Nanobody substitutions against a DUF951 domain-containing protein

The starting design is a 126-residue nanobody, modelled with all three CDR loops resting on its target, a DUF951 domain-containing protein from Eubacteriales.

Target sequence: MDIQVGDTIRMKKKHPCGSFEWEVLRIGADFKLKCTGCGHQLMIARTKAEKGIREINGQKVNVFVRK

Starting nanobody: QVQLQESGGGLVQAGGSLRLSCAASGNIIYIDNYGWYRQAPGKERELVASIVDGVYIKYADSVKGRFTISRDNAKNTVYLQMNSLKPEDTAVYYCAAADPFSSDPPYPSEEAYDYWGQGTQVTVSS

In silico complex, binder last:
């Protein structure tokens, strides 16, 4: 996936705070993500994160390239 | 691989206290969720306490006010402080852990945990 620092991603699974949405703080072999609902930060392997992403910057991942 | 090692179990008199520790090692940089489960002889394994995101804590009704889950991120260790122990608390206690997004909150189920320890025996005598 084409994910950059500063992107907002929407995950399939809800955070306990009720939010599905995360800000991407770092990229590479893993992501550092910040929950936009409560501010919690976590680390996750890139491949695991990508399996759970529904949207990037409001666009569904199965939609053709955005500009 | 993640490995979980419980310690601190043993024999204690009713009304006493024990502190269980669960040390995590291996590829642990992603682990964000921990739980303690217990299984008494002839019974199903049951949730005792869970901690998600370091701040979202849940207890079984039977242990509320007596047990406290906590974690030390610097030591990669989760604890279960058990006070006012009763004979019915006698069980094998298991530490469990998961990477982010493995559970469907707000109800952490046994299936939500990716990694399990071997268990430590707690025996509470009358």
């Amino acid at each position: 996936m084409d994910i950059q620092v500063g992107d907002t991603i929407r995950m399939k699974k809800k955070h306990p705070c009720g939010s599905f949405e995360w800000e991407v703080l770092r990229i590479g072999a893993d992501f550092k993500l910040k929950c936009t609902g409560c501010g919690h930060q976590l680390m996750i392997a890139r491949t695991k994160a990508e399996k759970g992403i529904r949207e990037i910057n409001g666009q569904k991942v199965n939609v053709f390239v955005r500009k | 691989q993640v490995q979980l090692q419980e310690s601190g179990g043993g024999l204690v008199q009713a009304g006493g206290s024990l502190r269980l520790s669960c040390a995590a090692s291996g590829n642990i940089i992603y682990i964000d969720n921990y739980g303690w489960y217990r299984q008494a002889p002839g019974k199903e394994r049951e949730l005792v306490a869970s901690i998600v995101d370091g701040v979202y804590i849940k207890y079984a009704d039977s242990v509320k006010g007596r047990f406290t889950i906590s974690r030390d991120n610097a030591k990669n260790t989760v604890y279960l402080q058990m006070n006012s122990l009763k004979p019915e608390d006698t069980a094998v206690y298991y530490c469990a852990a998961a990477d982010p997004f493995s559970s469907d909150p707000p109800y952490p189920s046994e299936e939500a945990y990716d990694y399990w320890g071997q268990g430590t025996q707690v025996t509470v005598s009358s």

Numbering is sequential along each chain and follows no antibody scheme. CDR1 lies against target strand residues, including H40 and M43 to A45. CDR2 covers the target's H15 to C17 loop. CDR3 reaches from that loop, across a hydrophobic patch formed by target M11, W22, L42 and I44, to the target's helical K48.

All structures and effects on binding here are computed, not measured. Each trial alters the template, meaning the best design so far, and is compared with it.

1. Binder Y30 in CDR1 lies against target D30, M43, I44 and A45, and Y56 in CDR2 against target H15, P16 and C17. What happens to binding if we go with Y to H at position 30 and Y to S at position 56? Predicted binding gets weaker, and the template stays. The variant cannot be placed reliably. Losing aromatic surface may matter, but neither substitution can be singled out.

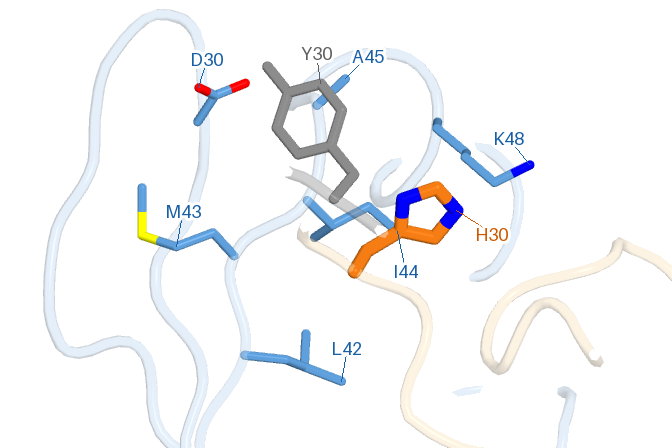
Y to H at position 30 near target D30, M43, I44 and A45, with the old side chain gray, the new one orange and target residues blue. Throughout, dashed lines are the polar contacts of just the one model drawn; a bond that most other predictions lack is treated as absent in the text.

2. Near binder Y30, D32 hydrogen-bonds to target H40. Is Y to K at position 30, with D to N at position 32, harmful or helpful? Harmful, the prediction suggests, so both are dropped. No dependable pose emerges. Lysine lacks a flat ring and asparagine lacks the negative charge, and either loss could be responsible.

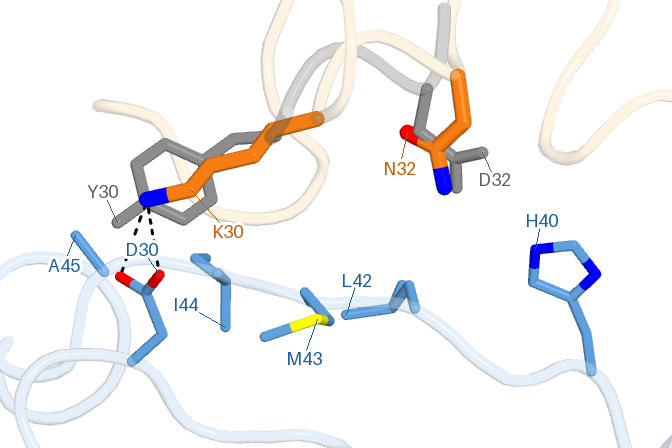
Y to K at position 30 and D to N at position 32, with target D30, H40 and L42 to A45.

3. Binder D53 in CDR2 hydrogen-bonds to target H15 and H40, while P105 in CDR3 touches target K14 and P16. How would D to N at position 53 and P to Y at position 105 change engagement with the target? Modelled engagement is about the same, and the template stays. N53 keeps both bonds, and both new residues pack against H15, but binder P100 loses its backbone bond to target K48. Gains and losses may cancel.

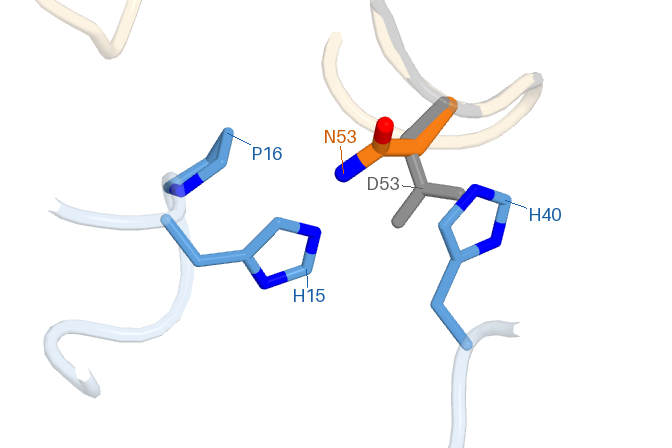
D to N at position 53, with target H15, P16 and H40.

4. Binder D99 in CDR3 forms a salt bridge with target K48. Will the target be bound less tightly after D to M at position 99? Yes, less tightly by prediction, so D99 stays. The variant's placement is uncertain. Methionine cannot pair with lysine's positive charge, which plausibly accounts for the loss.

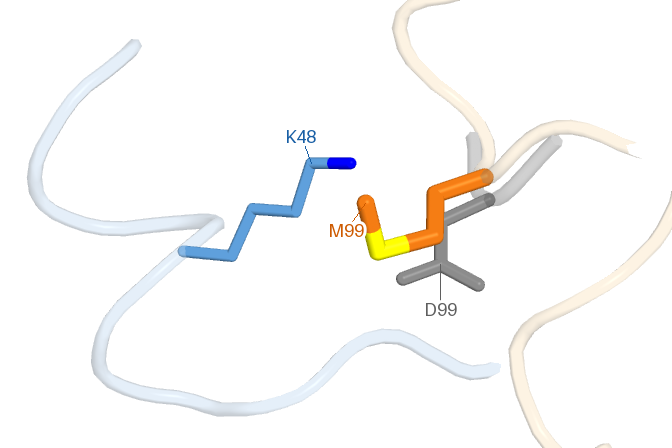
D to M at position 99 beside target K48, with the variant laid onto the earlier design's pose.

5. Binder Y56 covers target H15, P16 and C17. Relative to the template, is the variant with Y to W at position 56 a tighter or a looser binder? Tighter, as computed, and it becomes the template. W56 touches P16 and C17 but no longer H15, so the contacts alone do not explain the gain. The broader ring may suit proline's nonpolar face.

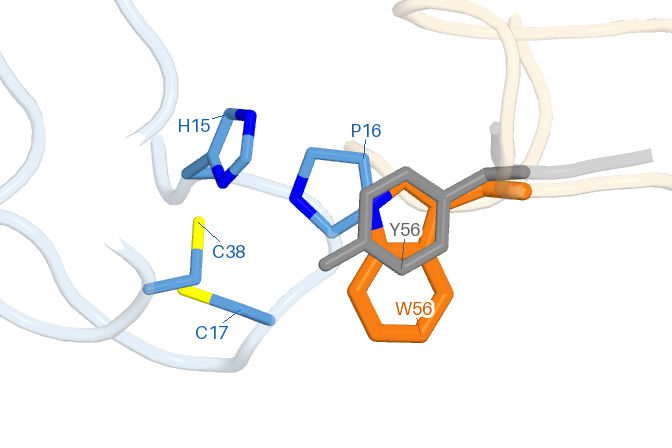
Y to W at position 56, with target H15, P16, C17 and C38.

6. In CDR3, P100 touches target L42 and bonds through its backbone to K48. F101 sits against target M11, W22, L42 and I44, with a backbone bond to K13. Do P to W at position 100 and F to Y at position 101 make a better binder? No, a worse one is predicted, and both are dropped. No convincing pose is found, perhaps because the enlarged residues crowd the patch.

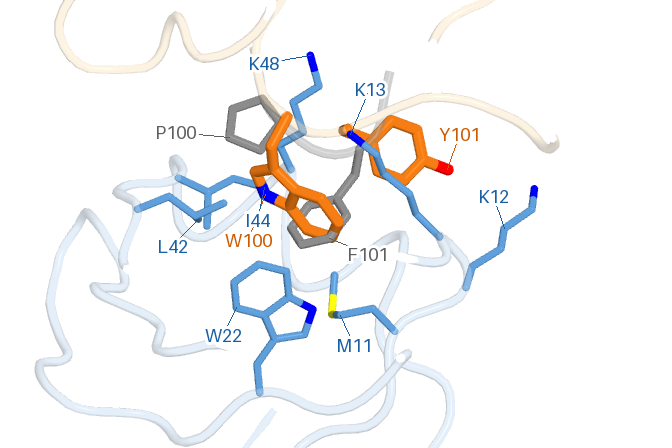
P to W at position 100 and F to Y at position 101, with target M11, K13, W22, L42, I44 and K48.

7. What happens to binding with only F to Y at position 101, the residue on the hydrophobic patch? Predicted binding gets far weaker, so F101 stays. The pose is again unreliable. Tyrosine adds just a hydroxyl, which probably fits poorly among nonpolar side chains.

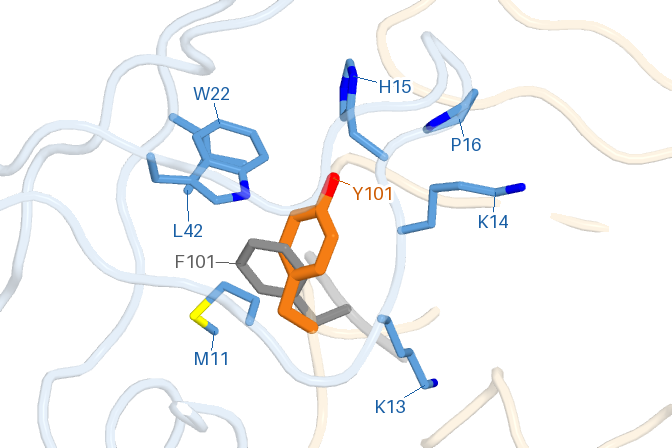
F to Y at position 101, with target M11, K13, W22 and L42.

8. Is P to W at position 100 alone, replacing the proline against target L42 and K48, harmful or helpful? Very harmful, according to the model, and P100 stays. The variant has no settled position. Proline is compact and restricts the backbone, so tryptophan may both crowd and reshape the loop.

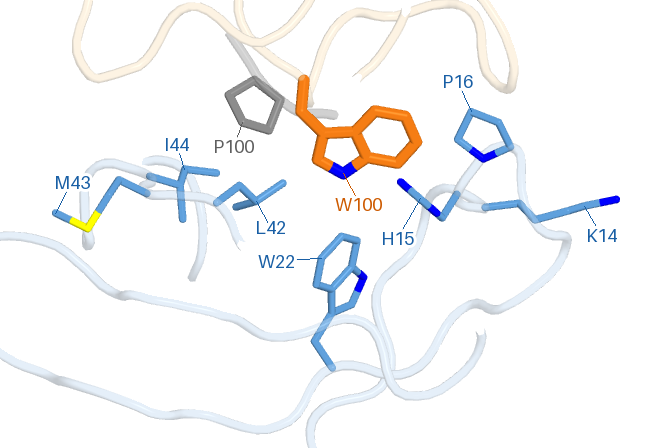
P to W at position 100, with target P16, W22, L42 and I44.

9. In this template, binder D53 hydrogen-bonds to target H15 and packs against H40. How would D to Y at position 53 change engagement? It weakens predicted engagement and is dropped. Y53 touches target H15, P16, H40 and L42 and makes a backbone bond with H40. However, binder V52, S102 and P105 lose contacts with the target's K13 to P16 loop. The ring seems to gain its contacts at their expense.

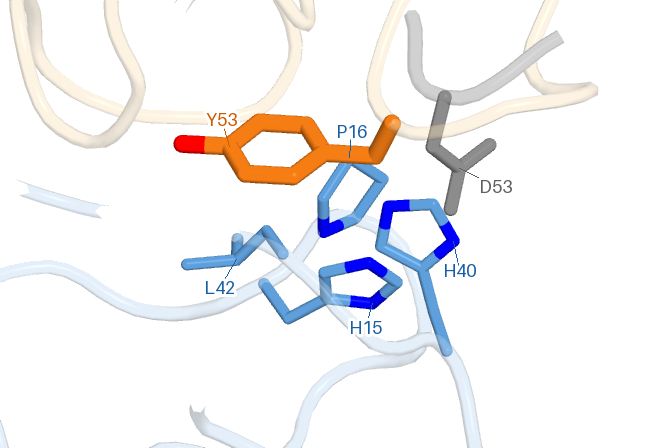
D to Y at position 53, with target H15, P16, H40 and L42.

10. Will the target be bound less tightly after D to S at position 53, beside the same histidines? No, more tightly in the prediction, and this becomes the template. S53 hydrogen-bonds to both H15 and H40, and contact with target L42 passes from binder F101 to D32. A small hydroxyl side chain may fit the histidine pair more easily than a carboxylate.

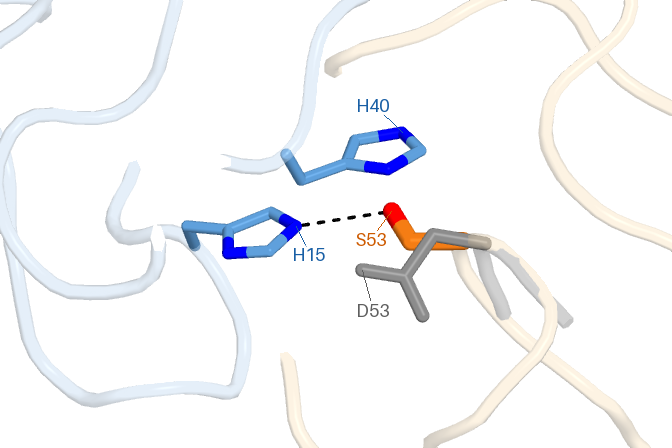
D to S at position 53, with target H15 and H40.

11. Binder F101 now touches target M11, K13, W22 and I44, with a backbone bond to K13. Relative to this template, does F to Y at position 101 give a tighter or a looser binder? Far looser, as modelled, so F101 stays. Y101 retains only M11. Binder D99 regains its salt bridge to target K48, while P100 loses its bond there. The hydroxyl appears to keep the ring from settling into the patch.

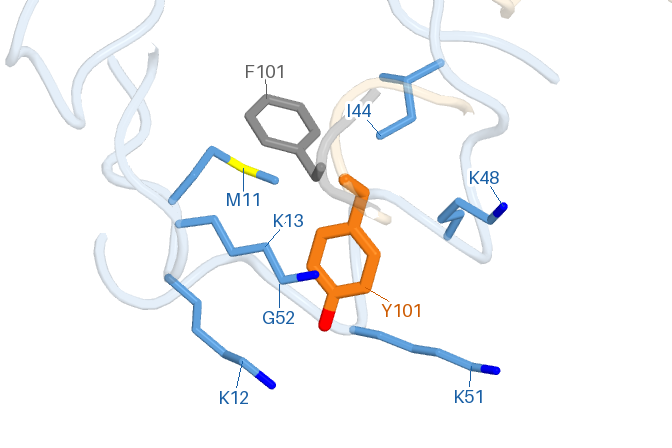
F to Y at position 101, with target M11, K13, I44 and K48.

12. Binder D32 bonds to target H40 and touches L42, while F101 occupies the patch. Do D to S at position 32 and F to I at position 101 make a better binder? No, the predicted binder is much worse, and neither is kept. Its pose is uncertain. Serine may fall short of H40, or branched isoleucine may poorly replace a flat ring; this trial cannot separate the two.

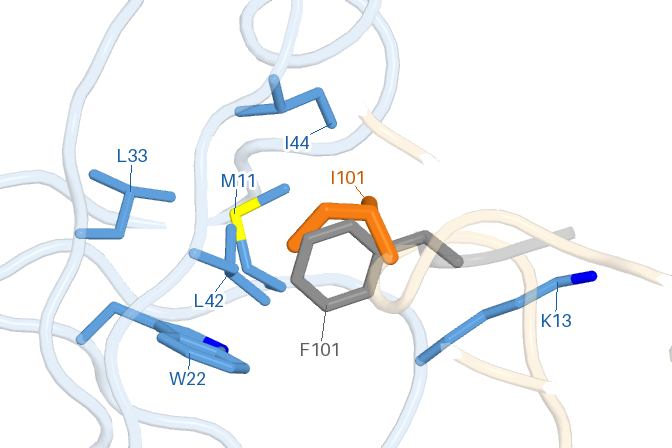
F to I at position 101, with target M11, K13, W22, L42 and I44.

13. What happens to binding if we go with D to M at position 32, next to target H40 and L42? Computed binding gets much weaker, so D32 stays. No trustworthy pose results. Methionine might suit leucine, but it probably cannot replace the hydrogen bond to H40.

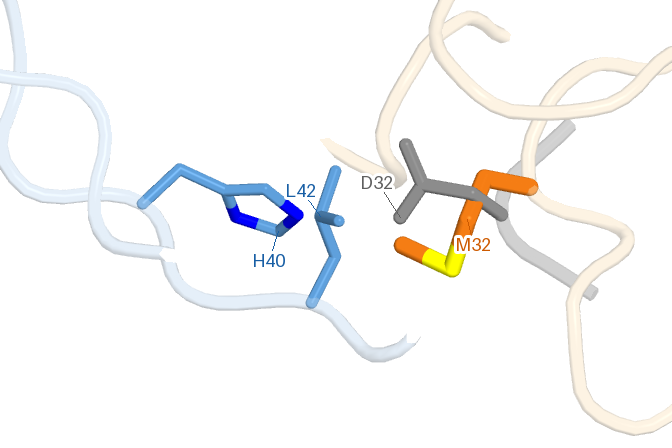
D to M at position 32, with target H40 and L42.

14. In CDR3, S102 hydrogen-bonds to target K48 and through its backbone to K13, while S103 only grazes K13. Is S to A at position 102, with S to G at position 103, harmful or helpful? Helpful, by prediction, and both enter the template. A102 makes little contact, and G103 takes over the backbone bond to K13. Binder D99 regains its K48 salt bridge, P100 loses its K48 bond, and P106 replaces P105 against target P16. Glycine's flexibility may let the loop resettle, though the credit belongs to the pair.

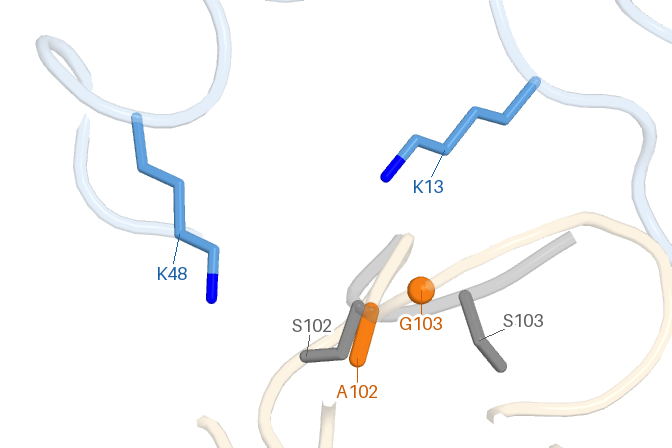
S to A at position 102 and S to G at position 103, with target K13 and K48.

15. Binder P100 now rests on target L42 and I44. How would P to W at position 100 change engagement here? It weakens modelled engagement, and P100 stays. W100 reaches target K13, H15, W22 and L42, while binder F101 loses its hold on K13 and W22. Tryptophan seems to compete with its neighbour for the same surface.

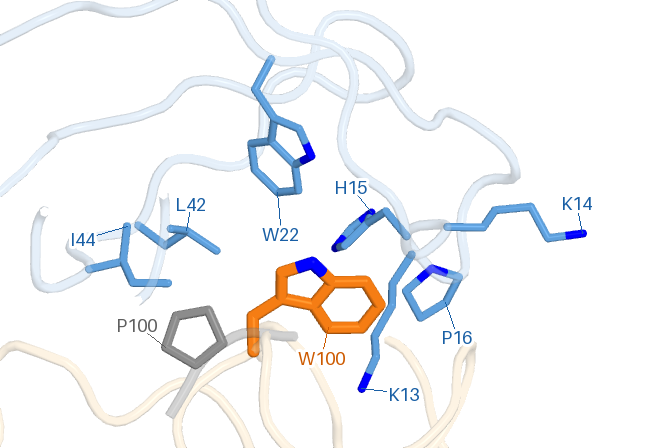
P to W at position 100, with target K13, H15, W22, L42 and I44.

16. Binder S53 hydrogen-bonds to target H15 and H40. Will the target be bound less tightly after S to D at position 53? Yes, the prediction is far less tightly, so S53 stays. D53 bonds only to H15, although binder F101 recovers contact with target L42. As in trial 10, serine appears to fit the histidines better.

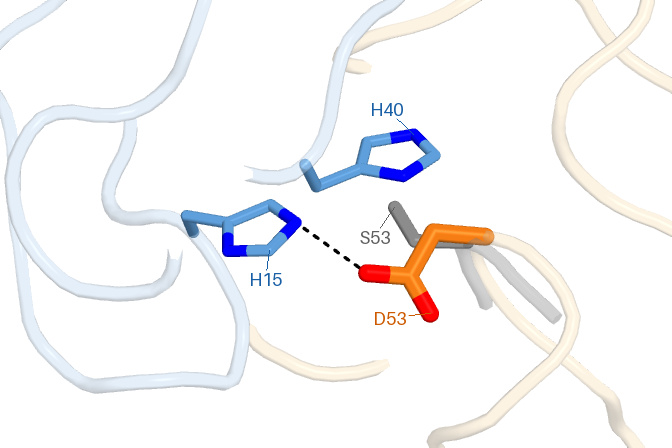
S to D at position 53, with target H15 and H40.

The best design comes from trial 14 and differs from the start by S53, W56, A102 and G103. It is predicted to bind far better, with moderate confidence in the modelled interface.

Final nanobody: QVQLQESGGGLVQAGGSLRLSCAASGNIIYIDNYGWYRQAPGKERELVASIVSGVWIKYADSVKGRFTISRDNAKNTVYLQMNSLKPEDTAVYYCAAADPFAGDPPYPSEEAYDYWGQGTQVTVSS

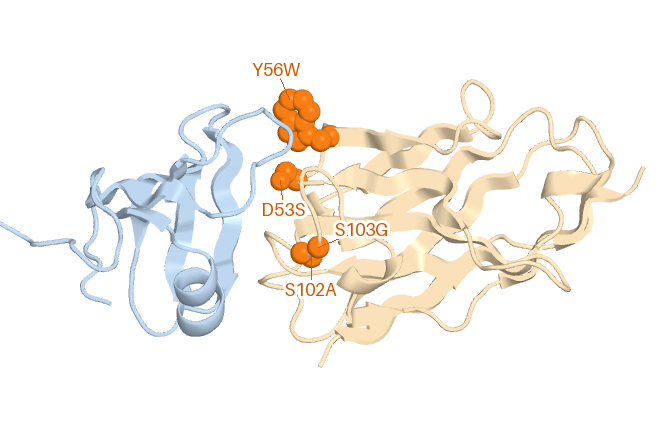
The whole final complex, with the target pale blue, the binder pale orange and side chains that differ from the start as orange spheres.

The predictions favor phenylalanine at binder position 101, against target M11, W22 and I44, with compact proline beside it at 100. They favor serine at 53 between target H15 and H40, aspartate at 32 facing H40, and tryptophan at 56 over the target's P16 loop. Aspartate at 99 complements target K48, and alanine and glycine together at 102 and 103 suit the loop beside target K13. Binder Y30 covers target M43 to A45, though it is never tested alone.

They disfavor a hydroxyl on the ring at 101, bulky aromatics at 53 or 100, and methionine in place of aspartate at 32 or 99. A larger side chain can touch more of this target and still lower predicted binding when its neighbours lose their own contacts.